User: How can an antibody grip a site where acidic side chains, which are costly to strip of water, lie among hydrophobic ones? The target is an HTH luxR-type domain-containing protein from Actinomycetes.

Target: MTVLDIRIHEGPDPRLSAREIEVLTTWLVSDSKSEASRALYLSMGTVNTHLSRIRAKYSAVGRTAPTKAALLARALQDGFIDIDDL

Starting Fv: VH: EVQLVQSGAEVKKPGESLKISCKGSGYNVNFKNIGWVRQMPGKGLEWMGDIDPLDGDTTYSEKFKVQVTISADKSISTAYLQWSSLKASDTAMYYCARFKKFPALGYYSPISYWGQGTLVTVSS VL: DIVMTQTPLSLSVTPGQPASISCRSSQSLVASGGKNLLHWYLQKPGQSPQLLIYKASNRASGVPDRFSGSGSGTDFTLKISRVEAEDVGVYYCSQSLQSPITFGQGTKVEIK

Structure prediction before any mutation:
Amino acid sequence: MTVLDIRIHEGPDPRLSAREIEVLTTWLVSDSKSEASRALYLSMGTVNTHLSRIRAKYSAVGRTAPTKAALLARALQDGFIDIDDL
Amino acid sequence: EVQLVQSGAEVKKPGESLKISCKGSGYNVNFKNIGWVRQMPGKGLEWMGDIDPLDGDTTYSEKFKVQVTISADKSISTAYLQWSSLKASDTAMYYCARFKKFPALGYYSPISYWGQGTLVTVSS
Amino acid sequence: DIVMTQTPLSLSVTPGQPASISCRSSQSLVASGGKNLLHWYLQKPGQSPQLLIYKASNRASGVPDRFSGSGSGTDFTLKISRVEAEDVGVYYCSQSLQSPITFGQGTKVEIK
Repeated sequence: MTVLDIRIHEGPDPRLSAREIEVLTTWLVSDSKSEASRALYLSMGTVNTHLSRIRAKYSAVGRTAPTKAALLARALQDGFIDIDDL
Repeated sequence: EVQLVQSGAEVKKPGESLKISCKGSGYNVNFKNIGWVRQMPGKGLEWMGDIDPLDGDTTYSEKFKVQVTISADKSISTAYLQWSSLKASDTAMYYCARFKKFPALGYYSPISYWGQGTLVTVSS
Repeated sequence: DIVMTQTPLSLSVTPGQPASISCRSSQSLVASGGKNLLHWYLQKPGQSPQLLIYKASNRASGVPDRFSGSGSGTDFTLKISRVEAEDVGVYYCSQSLQSPITFGQGTKVEIK
């Protein structure tokens, strides 16, 4: 583990719940929100509500993630997924 | 860097209990599943089960679900494999492993990180 | 359970020569998005297994380019273009498409 890696990983914690992490990671590895919605047994609207809350939690700690690519970067930084998972 | 460090080798008698541990280090170890893999002497690899330390969600192989208990303590980034009563047939190398389970999608990531192994010897 | 079958189970290779290991699954390992959830591990003598190839063809970090994986669906191959002394050990294929995770029987690679 390098000093740079430690600093990246030690950013403010958005405090995502276990359910939020599941929704986020399922969506990030899915081809579409529709696929994630079916897999999670959630409506599309409910998935969007979870993602909106997740983005708000990141924004609240100064780690804004407005796009899917930005959320992917945050999930990698925080260790919710690894490159090998994608 | 993620590391998985297992407790040391054990020599036990049949009927004794045992709890072996797997401690993760590096950030994010609690956000991934920790699994246990058995390797009997001279044999291949067998997945036993896994746990998500974050919520305690546990999956067992049918072969092992009544033989062992898998648990975790996320406050110290540690997973456990436990027997209430060891048998001679439990003699094996036991590896912990780190991977991601996607419960909604029904599949797993590859196992990127393995512990060093804990040799358990059970003999009269 | 998905049965993973490796051939050969043992391989004795002259240093510098190629090696090829086959893995066949009892059902397709293709997940949504076209991913083949088939992985290769190497267990060197006295060591833990280590990830070599993931999702059929991707080399894990630090794995030399003499290792390559190919195949899809039910038929997969691991190739070593030039076997070196450090490549000795037991090679396992494994599927992660569904629980339980299952492994092939292993292929022991030795230097002749």

Advisor: It has to cover the nonpolar surface while leaving each carboxylate either water or a polar partner. All structures and binding outcomes here are computed, not measured. Binder residues carry HC or LC for the heavy or light chain, and target residues have no prefix. Numbering is sequential along each chain. The reference is the best design so far.

User: HC Lys32 touches Ile81 and forms salt bridges with Asp82 and Asp85, while HC Ala104 rests against Ala39 and Leu40. What does HC K32F/A104F do?

Advisor: The design ranks far worse than the start, with no reliable placement on the target. Lost charge pairing or crowding at HC 104 could be responsible.

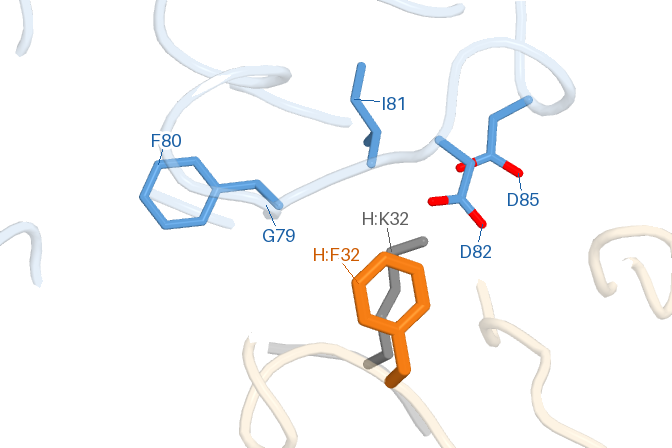
HC K32F near Ile81, Asp82 and Asp85, with the old side chain gray, the new one orange and target residues blue. Only one of the repeated predictions is pictured each time, with dashes for its possible hydrogen bonds; the discussion ignores those that don't recur across predictions.

User: What about HC K32F with LC Y54R, at a framework tyrosine lying against Asp84?

Advisor: This ranks better and becomes the reference. HC Phe32 covers Ile81 and Asp82, while LC Arg54 forms a salt bridge with Asp84 and a hydrogen bond to the Leu86 backbone. Among other shifts, HC Lys100 gains Phe80 and Ile81, and LC Ser32 loses its bond to Glu35. Arginine's pairing may offset the surrendered salt bridges, though neither edit is isolated.

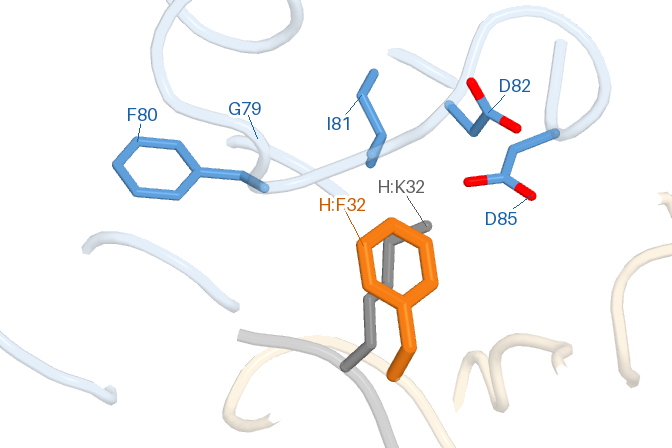
HC K32F beside Ile81, Asp82 and Asp85.

User: HC Tyr113 grazes Asp82, and LC Gly33 grazes Asp31 and Glu35. How does HC Y113F with LC G33L fare?

Advisor: It is inferior by the score. LC Leu33 now leans on Asp31, and HC Phe113 stays peripheral. Leucine may shield that carboxylate from water without offering a partner.

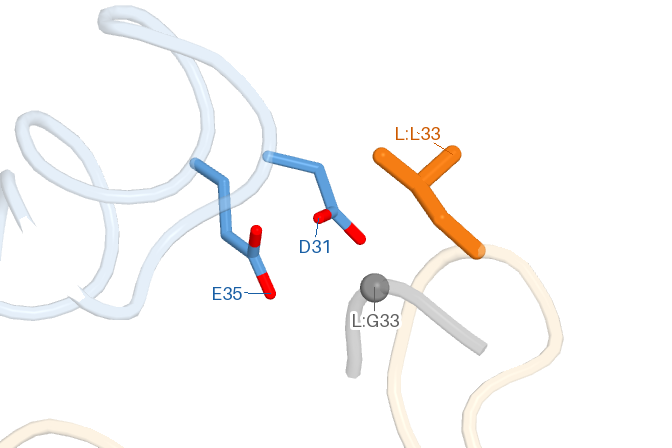
LC G33L near Asp31 and Glu35.

User: And HC L54G, at a leucine with no lasting contact, plus LC R54Y, at the arginine holding Asp84 and Leu86?

Advisor: The pair ranks worse. HC Gly54 also makes no stable contact, and LC Tyr54 touches Asp84 without either polar link. Losing those links is the likelier cause, although glycine could loosen its loop.

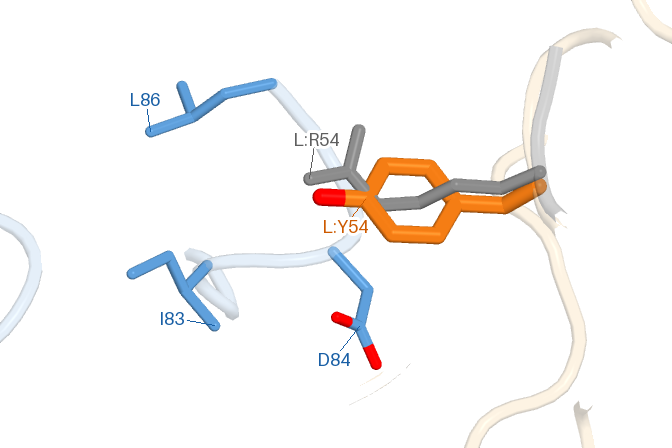
LC R54Y near Ile83, Asp84 and Leu86.

User: HC Phe31 sits against Ile21 and Phe80, and LC Ser32 skims Glu35. What follows from HC F31R with LC S32K?

Advisor: The design ranks worse. HC Arg31 keeps Phe80 but loses Ile21, and LC Lys32 gains no salt bridge. This hydrophobic patch probably suits a ring better than a charge.

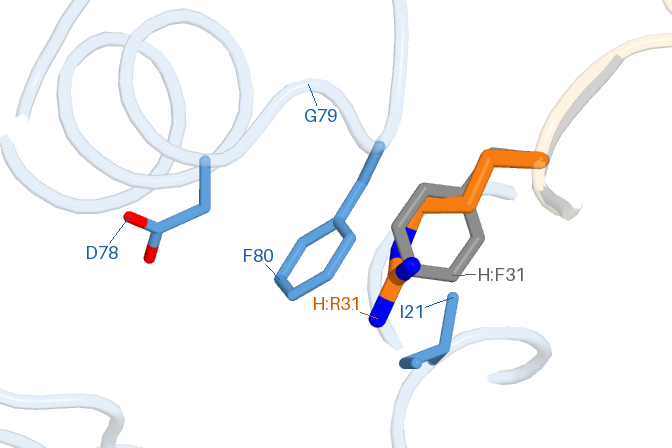
HC F31R near Ile21 and Phe80.

User: Suppose HC F32I replaces the ring on Ile81 and Asp82, and LC R54K the arginine on Asp84 and Leu86?

Advisor: By the score, that is inferior. LC Lys54 retains the Asp84 bridge and bonds to the backbone of Ile83 instead of Leu86. HC Ile32 only brushes Gly79 and Phe80, and HC Arg98 loses its Asp82 bridge. A shorter, branched side chain may fill the ring's space poorly.

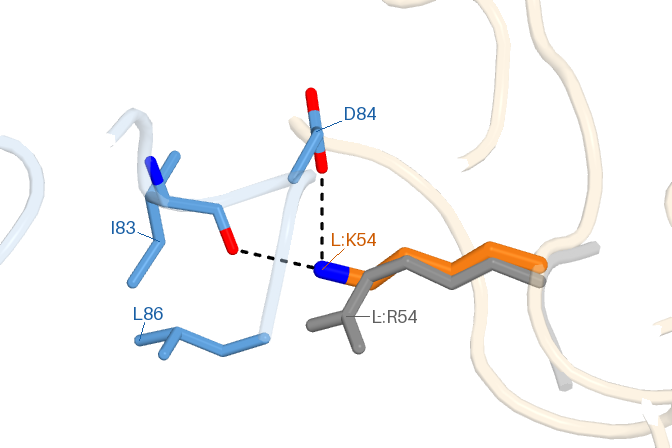
LC R54K beside Ile83, Asp84 and Leu86.

User: HC Pro110 lightly touches Asp84, as LC Gly33 does Asp31 and Glu35. What about HC P110F with LC G33Y?

Advisor: It ranks far worse, and no dependable complex emerges. Proline and glycine both shape loops, so large rings might distort or crowd them.

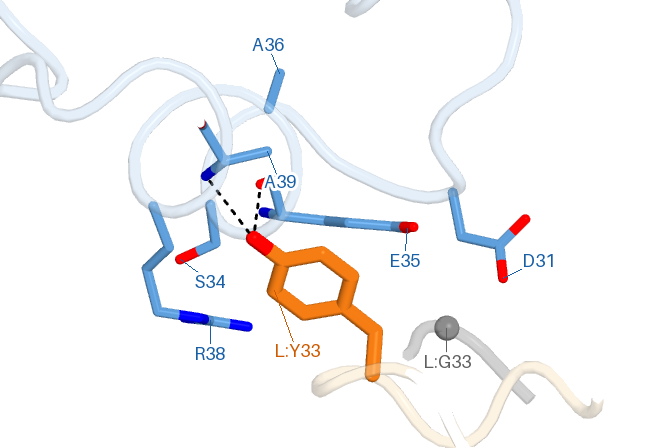
LC G33Y near Asp31, Glu35 and Arg38.

User: How does HC F32Y, at the Ile81 and Asp82 contact, combine with LC R54Y, at the Asp84 bridge?

Advisor: This design is inferior by the score. HC Tyr32 hydrogen-bonds to the Gly79 and Ile81 backbones, but the Asp84 bridge disappears, HC Lys100 leaves Ile81 and HC Leu105 leaves Ala39. The new bonds apparently do not repay those losses.

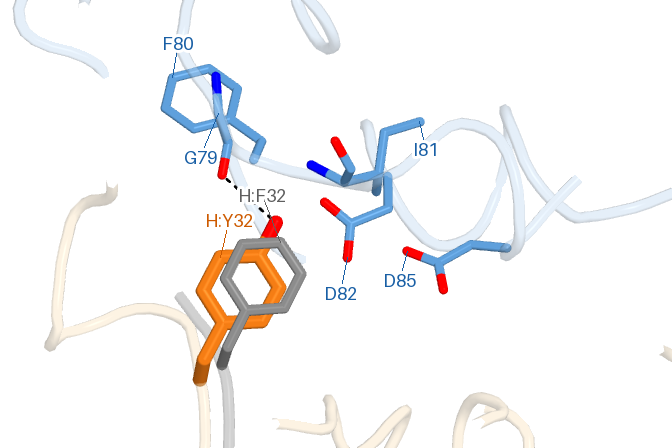
HC F32Y near Gly79, Ile81 and Asp82.

User: HC Lys100 bonds to the Phe80 backbone and lies along Ile81, while LC Ser61 hardly reaches Asp84. What does HC K100S with LC S61P give?

Advisor: A design that ranks worse. HC Ser100 bonds to Asp85 instead, and LC Pro61 remains marginal. Serine probably lacks the length for lysine's two jobs.

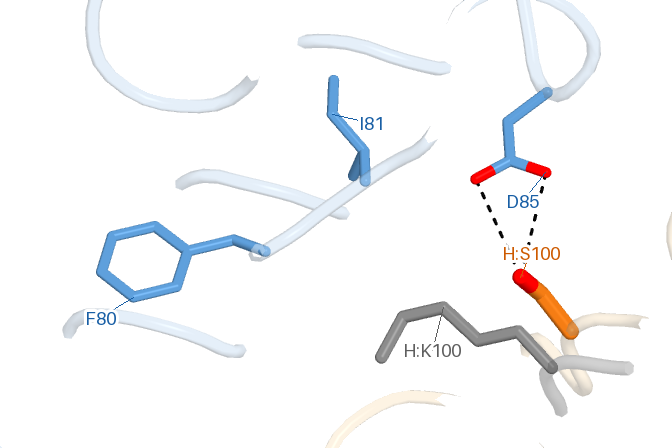
HC K100S near Phe80, Ile81 and Asp85.

User: HC Ala104 meets Ala39 and Leu40, and HC Leu105 meets Thr26 and Ala39. What about HC A104Y/L105G?

Advisor: That ranks far worse, leaving the binding geometry uncertain. Both designs with a large ring at HC 104 fare badly, suggesting limited room, but removing leucine's packing could matter as much.

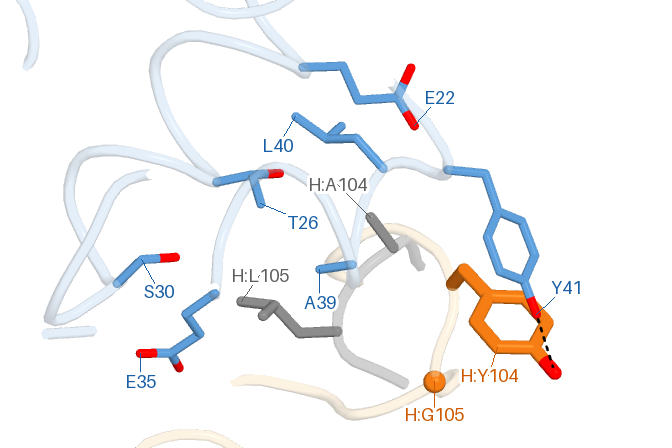
HC A104Y/L105G near Thr26, Ala39 and Leu40.

User: And HC F32K/F102L? The first ring contacts Ile81 and Asp82, the second Val29 and Asp85.

Advisor: It ranks worse. HC Lys32 recovers both salt bridges, but HC Leu102 keeps only Val29, and HC Lys100 loses Phe80 and Ile81. The rings may support neighboring contacts in a way that extra charge cannot replace.

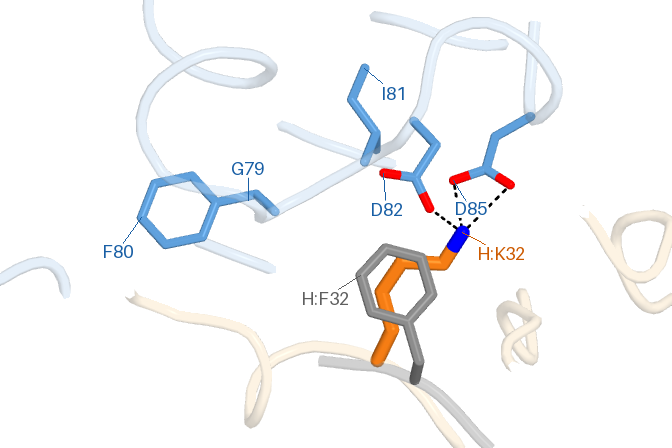
HC F32K near Ile81, Asp82 and Asp85.

User: What does HC A104P do alone, where alanine faces Ala39 and Leu40?

Advisor: It is superior by the score and carries forward. Proline keeps both contacts and adds Glu22. Its compact ring probably fills a little more space and may steady the CDR-H3 loop.

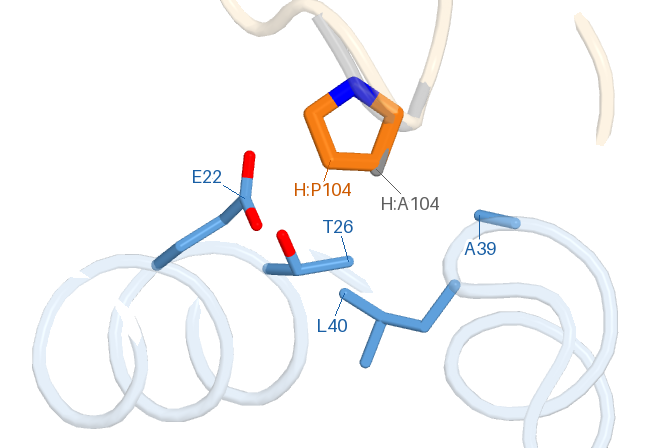
HC A104P near Glu22, Ala39 and Leu40.

User: How about HC K100M/F102H, changing the lysine on Phe80 and Ile81 and the ring on Val29 and Asp85?

Advisor: Against the new reference, it ranks far worse. HC Met100 touches Thr25 and Ile81 but cannot donate the backbone hydrogen bond. HC His102 bonds to Asp85 but leaves Val29. Both losses plausibly contribute.

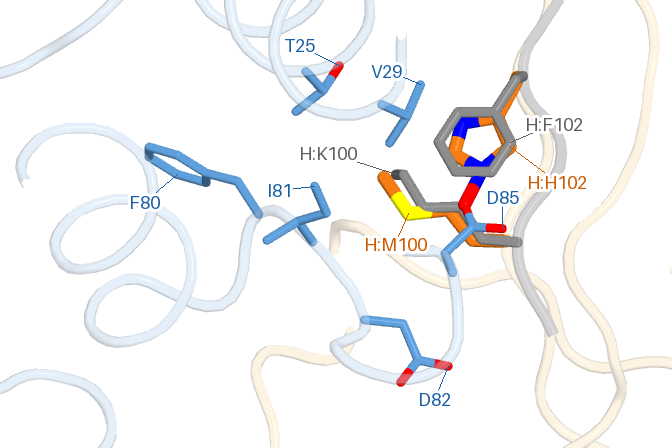
HC K100M/F102H near Val29, Phe80, Ile81 and Asp85.

User: HC Leu54 has no steady partner, while HC Ser109 hydrogen-bonds to Asp85. What happens with HC L54K/S109G?

Advisor: The design ranks better, so both edits join the reference. HC Lys54 finds no partner, HC Gly109 merely grazes Asp85, and HC Phe102 gains Ile81. Glycine may let the loop settle, or lysine may add long-range attraction to the acidic target. The contacts do not decide this.

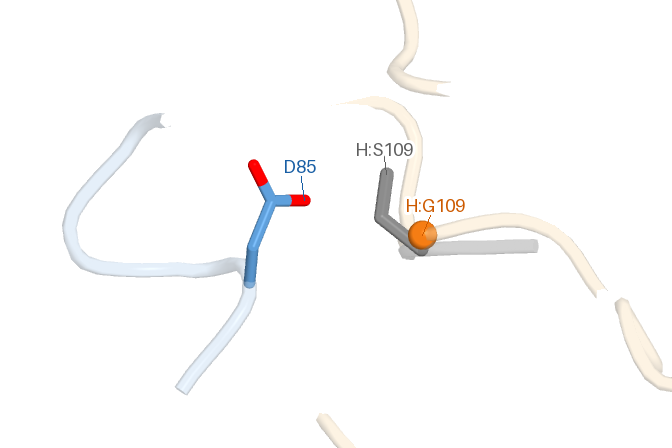
HC S109G beside Asp85.

User: What of HC Y27K, at a tyrosine just reaching Ile8, with LC R54Y, at the link to Asp84 and Leu86?

Advisor: The result is inferior by the score. HC Lys27 pairs with Asp78 and its loop gains contacts, but LC Tyr54 lacks arginine's polar links, which seem to be worth more.

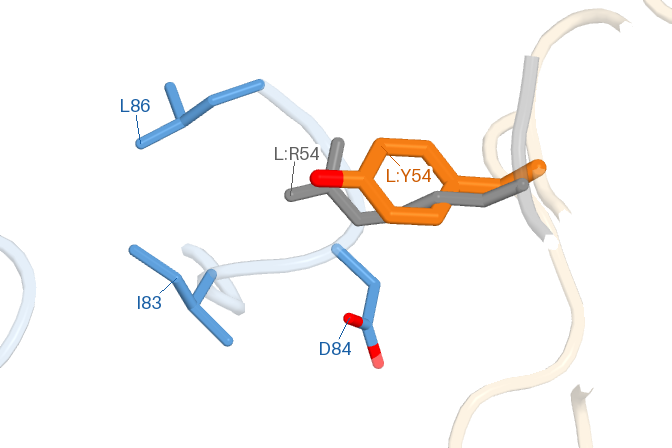
LC R54Y beside Asp84 and Leu86.

User: LC Lys35 bonds to the Val29 backbone and pairs with Glu35. How does LC K35N/R54Y fare, also changing the partner of Asp84?

Advisor: It ranks far worse, without a trustworthy bound arrangement. Removing two positive charges probably releases two separate acidic anchor points.

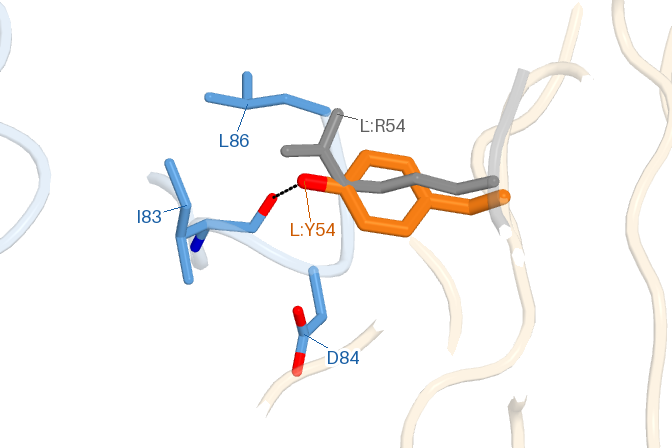
LC R54Y with Ile83, Asp84 and Leu86.

User: And HC F102L, at the ring now spanning Val29, Ile81 and Asp85, with LC R54Y at the Asp84 bridge?

Advisor: This is far inferior by the score, and its contacts cannot be assigned reliably. Each edit appears earlier in designs with milder setbacks, so the losses of packing and charge pairing may compound.

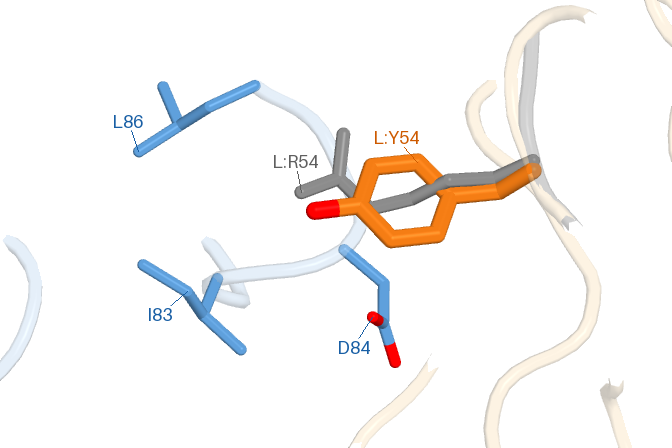
LC R54Y near Ile83, Asp84 and Leu86, with the variant laid onto the reference's pose.

User: Which design is best overall, and what does this target want?

Advisor: The best carries HC K32F/L54K/A104P/S109G and LC Y54R. It ranks far better than the start, with a confidently predicted interface.

Final Fv: VH: EVQLVQSGAEVKKPGESLKISCKGSGYNVNFFNIGWVRQMPGKGLEWMGDIDPKDGDTTYSEKFKVQVTISADKSISTAYLQWSSLKASDTAMYYCARFKKFPPLGYYGPISYWGQGTLVTVSS VL: DIVMTQTPLSLSVTPGQPASISCRSSQSLVASGGKNLLHWYLQKPGQSPQLLIRKASNRASGVPDRFSGSGSGTDFTLKISRVEAEDVGVYYCSQSLQSPITFGQGTKVEIK

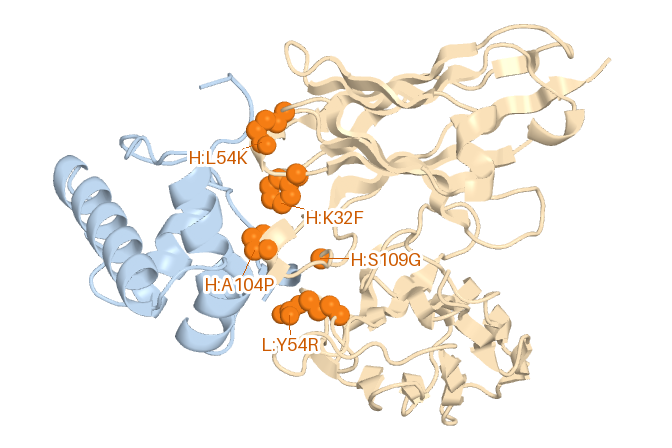
The whole final complex, with the target pale blue, the binder pale orange and side chains that differ from the start as orange spheres.

The predictions favor phenylalanines at HC 31, 32 and 102, covering Ile21, Phe80, Ile81 and Val29. They also favor compact proline at HC 104 and leucine at HC 105 around Ala39. Long, positive side chains supply the polar links: LC Arg54 to Asp84 and the Leu86 backbone, LC Lys35 to Glu35 and the Val29 backbone, HC Arg98 to Asp82, and HC Lys100 to the Phe80 backbone. HC Lys54 and HC Gly109 are favored as a pair.

They argue against large rings at HC 104 or 110, bulk at LC 33, and trading aromatic packing for charge merely because the target is acidic. Only HC A104P is assessed alone, so the other preferences are inferred from paired edits and modelled contacts.